# Binder design against a Mesorhizobium HicA family toxin

The target is a HicA family toxin from a type II toxin-antitoxin system of Mesorhizobium.

Target sequence: MPLIETNTRKIVTRLLRDGWVNVGGGKHEKYEHPERPEIMIIVPRHREQSPGVARSIARLAGWI

The site spans strands, adjoining loops and a helix. The starting design, an 82-residue minibinder, meets it mainly through strands 3 to 5, nearby loops and helix 3.

Starting sequence: SKITYTVNIKDFIKKAKKKGYSESEAIKVLKKYGKRKGDTYEFTMEADGNTVSLGGLEFVYDPDNDVDDMVDILFARAKKNQ

Backbone model:
Amino acid sequence: MPLIETNTRKIVTRLLRDGWVNVGGGKHEKYEHPERPEIMIIVPRHREQSPGVARSIARLAGWI
Amino acid sequence: SKITYTVNIKDFIKKAKKKGYSESEAIKVLKKYGKRKGDTYEFTMEADGNTVSLGGLEFVYDPDNDVDDMVDILFARAKKNQ
């Protein structure tokens, strides 16, 4: 029942809403949160994320 | 589980300089987080699926990550641990 979001635009929208900041750089977009200095969320440049990457993003973002 | 990632020293320094870091800053972060192996530095990371940790930094790992991303990761970690 609980599905992990895989659509990149929806993932990024939620990250930004949660206070994650795009810090740019490199091959992939990177997001940091000022209250979570130990975490960097990297979002590959795909329209849809693989299940493993999507799960990693969700876990690090605190959604699951 | 443990995975390793290896960067060429000269390549890492070149990429770091393009991002505005000095050679000495690049060498400092390489020494802090990796182990020198000839003309490379090797990083041992803990992995759980696509979630990886190195030196207390947790990040998303994609097999397409390259040395350019590694520069961003290591320097982000250095800033947080200053």

All structures and binding changes described here are computational predictions, and none has been confirmed by measurement. Substitutions are always in the binder.

1. Taken together, glutamine in place of Asn50 and glutamate in place of Asp72 are predicted to weaken binding relative to the starting design. Loop residue 50 still touches the target's Gly52, Val53 and Ser56, and residue 72, in helix 3, keeps its salt bridge to target Lys30. Both side chains grow by one carbon, but their unchanged contacts do not explain the loss.

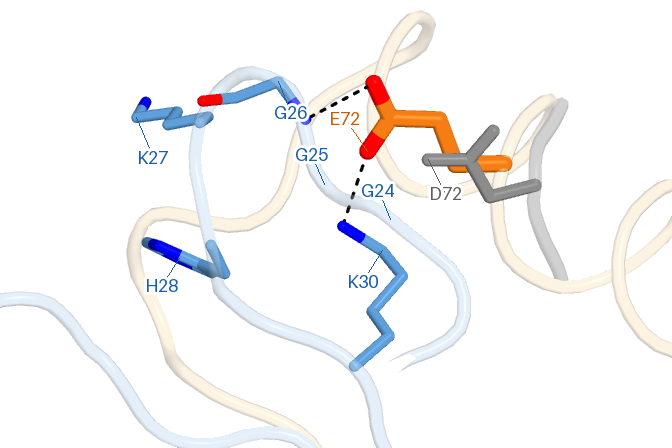
Glutamate in place of Asp72 near target Gly25, Gly26 and Lys30, with the old side chain gray, the new one orange and target residues blue. Throughout, dashed lines are the polar contacts of just the one model drawn; some don't hold up in repeat predictions, and the text doesn't count them.

2. Consider glutamine in place of Thr51, which is predicted to worsen binding greatly. In strand 4, threonine hydrogen-bonds to target Ser56 and rests against Leu60. Glutamine keeps both partners, but the bond now involves backbone, and binder Asn50 trades its bond to Ser56 for one to Val53. The longer side chain may unsettle the fit along the target helix.

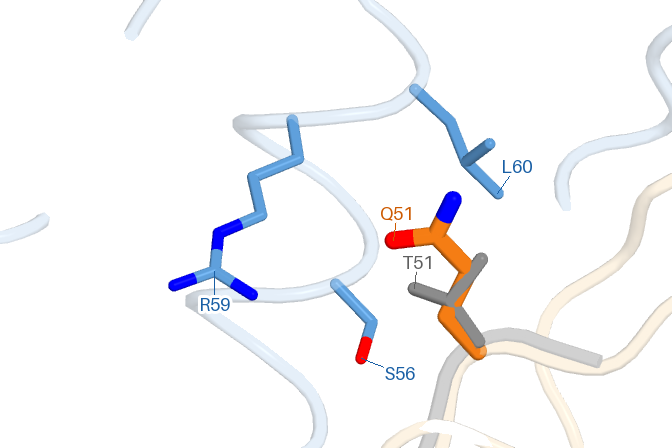
Glutamine in place of Thr51, with target Ser56, Arg59 and Leu60.

3. Carrying glutamine in place of Glu58, the binder is expected to hold the target about as well as the best design so far. This strand 5 residue pairs with target Glu38 and Met40 through backbone hydrogen bonds, which probably explains why its charge is dispensable.

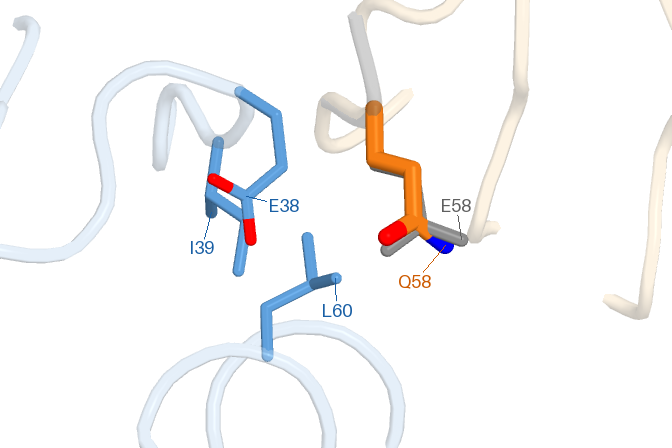
Glutamine in place of Glu58, with target Glu38, Ile39 and Leu60.

4. With the best design so far as the baseline, leucine in place of Asn50 sharply lowers predicted affinity. The contacts with target Gly52, Val53 and Ser56 persist and offer no explanation. Since the Gln50 mutant also fares worse, this loop may prefer a short polar side chain.

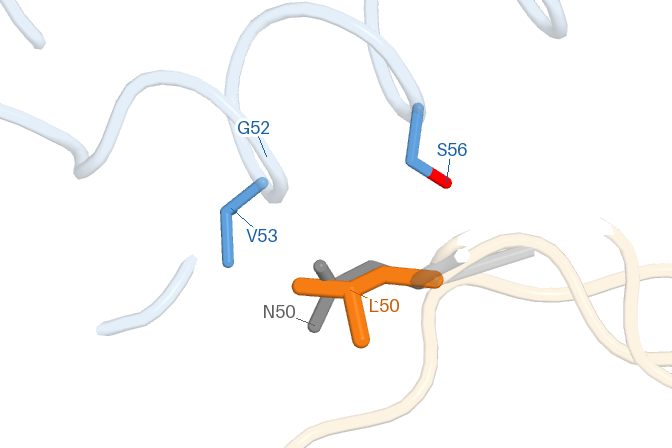
Leucine in place of Asn50, with target Gly52, Val53 and Ser56.

5. Were the binder to take arginine in place of Lys19 and histidine in place of Arg77, predicted binding would hardly change. Residue 19, in helix 1, only grazes target Gly26 in either form. In helix 3, Arg77 has no lasting contact, and histidine merely brushes target Pro37 and Glu38. Both positions appear peripheral.

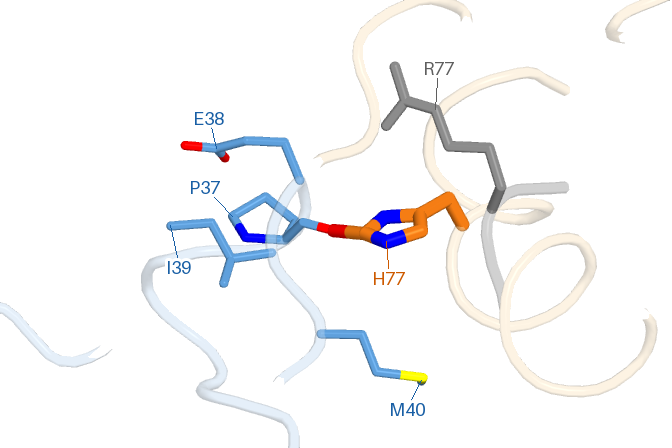
Histidine in place of Arg77, with target Pro37 and Glu38.

6. The mutant with alanine in place of Val60 may well bind less tightly than the best design so far, according to the prediction. From strand 5, valine nestles against target Ile41, Ile42, Ser56 and Ile57. Alanine scarcely reaches this largely hydrophobic patch and probably leaves it underfilled.

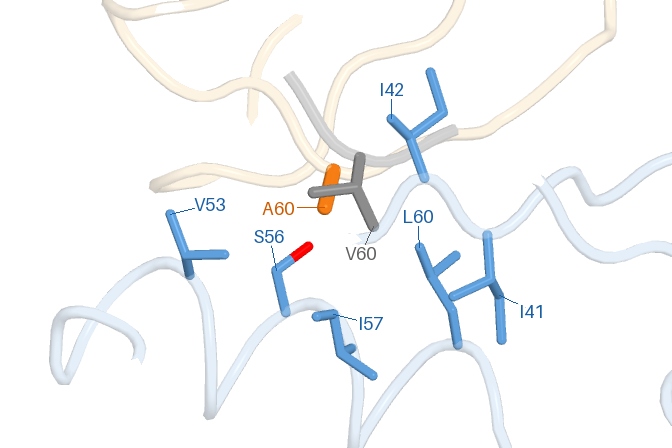
Alanine in place of Val60, with target Ile41, Ile42, Ser56 and Ile57.

7. Consider histidine in place of Lys80, which tends to leave computed binding alone. Near the end of helix 3, lysine forms a salt bridge with target Glu32 and leans on Pro37. Histidine keeps only the proline contact, suggesting that this salt bridge adds little.

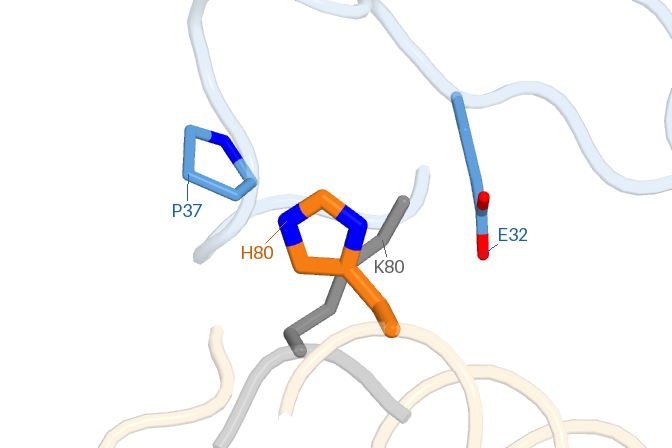
Histidine in place of Lys80, with target Glu32 and Pro37.

8. Carrying serine in place of Thr40 and threonine in place of Val60, the binder forms a stronger predicted interaction. Residue 40, in strand 3, makes no lasting target contact before or after. Threonine at 60 has valine's shape and fewer packing partners, but adds a hydrogen bond to the backbone of target Ile42. Binder Asp64 also gains a salt bridge to target Lys27, while some hydrogen bonds to that loop disappear. Thr60 is the likelier cause, though it is not tested alone. Both substitutions are carried forward in the new best design so far.

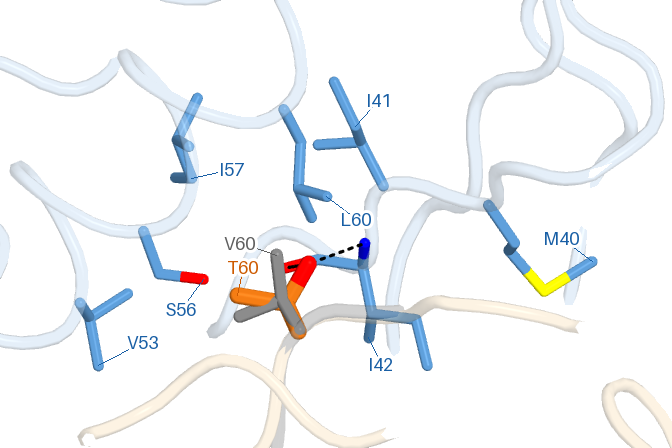
Threonine in place of Val60, with target Ile41, Ile42, Ser56 and Ile57.

9. Against that baseline, tryptophan in place of Asp48 together with tyrosine in place of Asp66 lowers predicted affinity. In strand 3, a salt bridge to target Arg59 gives way to simple packing. Loop residue 66 loses its salt bridge and all steady contact with target Lys27, and binder Asp64 lets go of that lysine too. Either lost charge could be responsible.

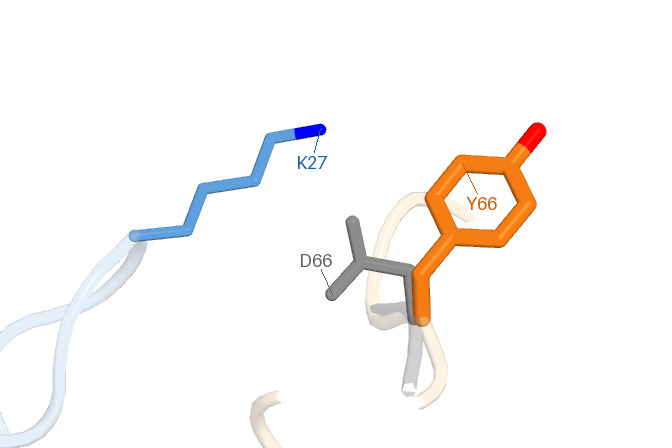
Tyrosine in place of Asp66, with target Lys27.

10. Were the binder to take threonine in place of Asp48 and leucine in place of Phe59, the result would be a large predicted loss of binding. Thr48 no longer engages target Arg59. Leucine, in strand 5, still meets target Met40 and Ile42, though it may cover them less well than a ring. The binder's salt bridges to target Lys27 also vanish, so no single cause stands out.

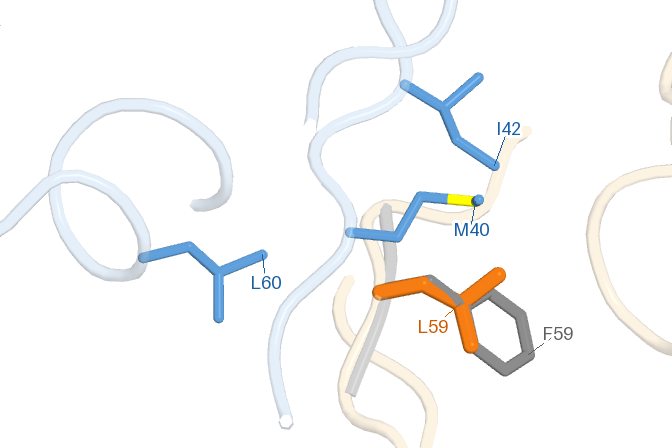
Leucine in place of Phe59, with target Met40 and Ile42.

11. Taken alone, leucine in place of Lys80 is predicted to bind much more tightly than the best design so far. It gives up the salt bridge to target Glu32 and lies against both Pro37 and Glu38. A medium-sized aliphatic side chain plausibly suits the proline ring and the carbon stem of the glutamate better than lysine or histidine does. The gain comes despite binder Lys19 now sitting near the like-charged target Lys30. Leu80 joins Ser40 and Thr60 in the best design so far.

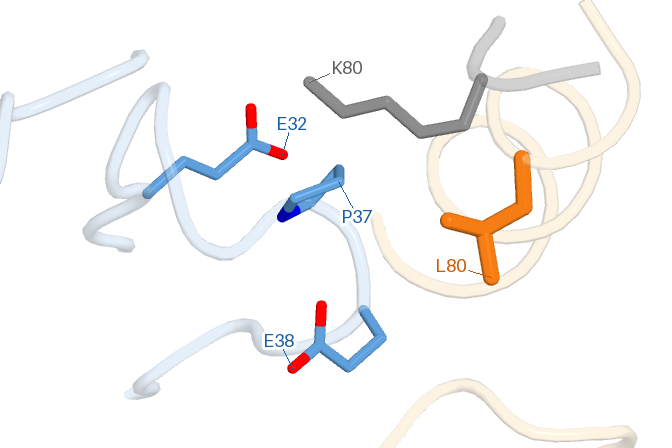
Leucine in place of Lys80, with target Glu32, Pro37 and Glu38.

12. Consider arginine in place of Lys79, which leaves predicted binding about where it is. Both side chains reach from helix 3 to form a salt bridge with target Glu32, so either positive group seems to serve.

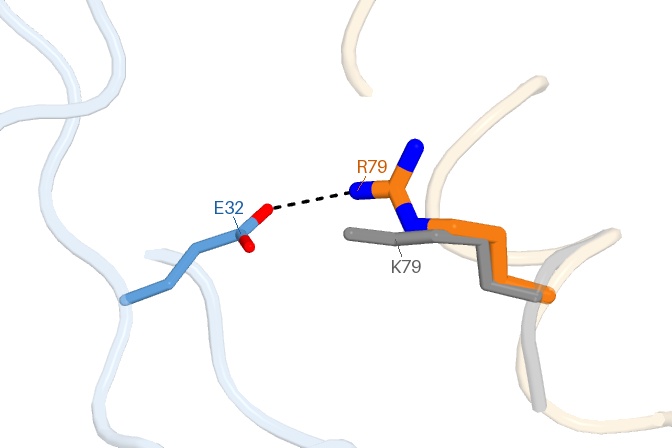
Arginine in place of Lys79, with target Glu32.

13. Carrying arginine in place of Lys31 and threonine in place of Asp62, the binder roughly matches the best design so far in computed affinity. Residue 31, in helix 2, stays clear of the interface. Loop residue 62 goes from resting on target Pro44 to skimming Pro44 and Val53, apparently at little cost.

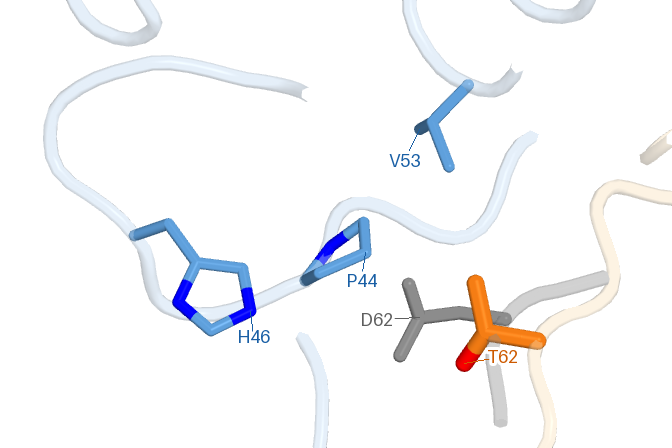
Threonine in place of Asp62, with target Pro44 and Val53.

14. Relative to the best design so far, proline in place of Asp69 with leucine in place of Ile73 lowers predicted affinity steeply. Asp69 hydrogen-bonds to target His28 and forms a salt bridge with Lys30, while Ile73 touches target Ile42. Neither replacement keeps a steady contact, and binder Phe59 also loses touch with Ile42. Proline may additionally distort helix 3, where both sit, but the two effects cannot be separated.

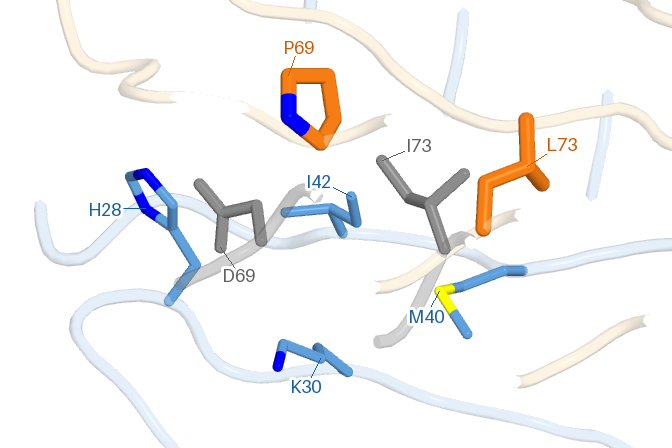
Proline in place of Asp69 and leucine in place of Ile73, with target His28, Lys30 and Ile42.

15. Were the binder to take glutamine in place of Asp66 and phenylalanine in place of Leu80, predicted binding would fall a long way. Glutamine still touches target Lys27 but cannot form the salt bridge, and binder Asp64 loses its hydrogen bond there. Phenylalanine keeps leucine's partners, target Pro37 and Glu38. The missing charge, the bulkier ring or both could be at fault.

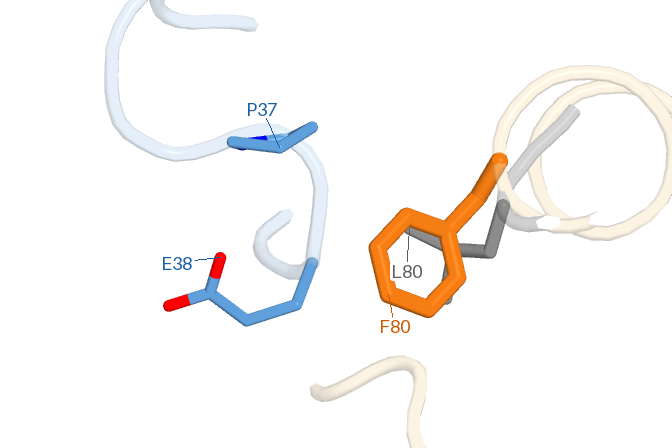
Phenylalanine in place of Leu80, with target Pro37 and Glu38.

16. Taken together, glutamine in place of Glu58 and arginine in place of Lys79 are expected to bind about as tightly as the best design so far. The backbone pairing with target Glu38 and Met40 survives, as does the salt bridge to Glu32, in keeping with each substitution's result on its own.

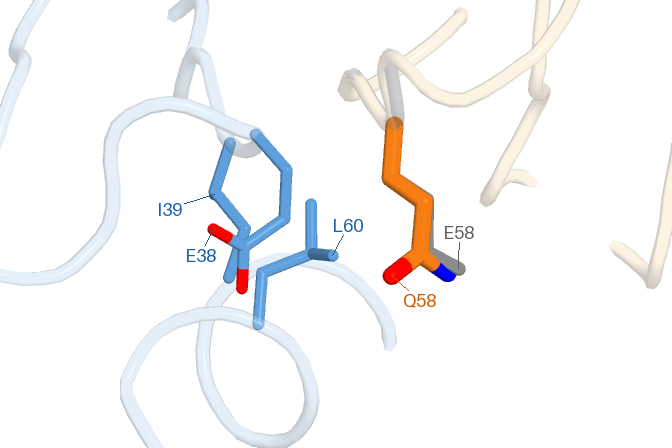
Glutamine in place of Glu58, with target Glu38, Ile39 and Leu60.

17. Consider valine in place of Ile73 with arginine in place of Lys79, a pair that has little effect on predicted binding. Arginine again pairs with target Glu32. The shorter valine only brushes target Met40 and Ile42, so close packing from position 73 seems not to be essential.

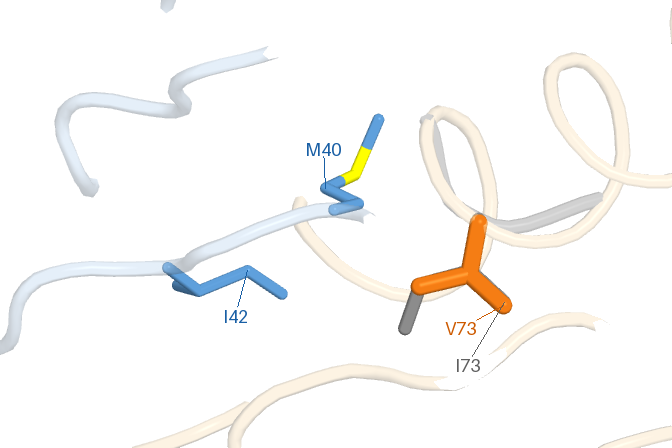
Valine in place of Ile73, with target Met40 and Ile42.

18. Carrying histidine in place of Gly56 and leucine in place of Thr60, the binder forms a far weaker predicted interaction. Loop residue 56 hardly touches target Glu38 in either form. Leucine meets target Ile42, Pro44 and Val53 but forfeits the hydrogen bond to the Ile42 backbone, and binder Asn50 stops packing against target Gly52 and Val53. Leucine may be too large here, although replacing a flexible glycine could also strain the loop.

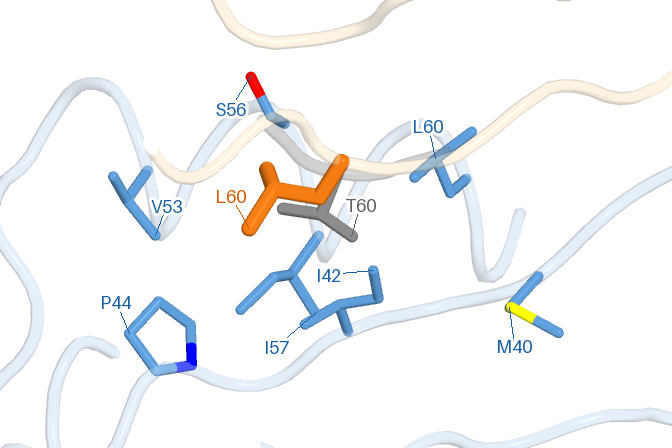
Leucine in place of Thr60, with target Ile42, Pro44 and Val53.

The best design overall is mutant 11, with serine in place of Thr40, threonine in place of Val60 and leucine in place of Lys80. It is predicted to bind far better than the starting design, and its interface is modelled with confidence.

Final sequence: SKITYTVNIKDFIKKAKKKGYSESEAIKVLKKYGKRKGDSYEFTMEADGNTVSLGGLEFTYDPDNDVDDMVDILFARAKLNQ

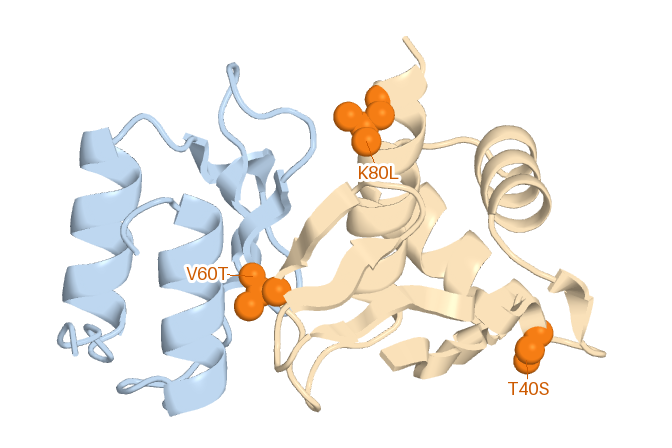
The whole final complex, with the target pale blue, the binder pale orange and side chains that differ from the start as orange spheres.

The predictions favor a binder whose strand 5 pairs with the backbone of target Glu38 and Met40, with Phe59 over target Met40 and Ile42. At binder position 60 they favor a small branched side chain, preferably threonine bonding to the target's Ile42 backbone. Leucine at 80, against target Pro37 and Glu38, gives the clearest single gain. Along the target helix, the short polar side chains of binder Asn50 and Thr51 are preferred.

The favored designs also keep aspartates facing the target's basic residues: Asp48 at Arg59, Asp66 at Lys27, and Asp69 and Asp72 at Lys30. That evidence is less direct, because each is changed only alongside another substitution. Binder positions 19, 31, 58, 62, 73, 77 and 79 allow some latitude. The predictions argue against leucine at 50, glutamine at 51 and alanine at 60 and, less certainly, against removing those acidic charges, proline at 69, leucine at 60 and phenylalanine at 80.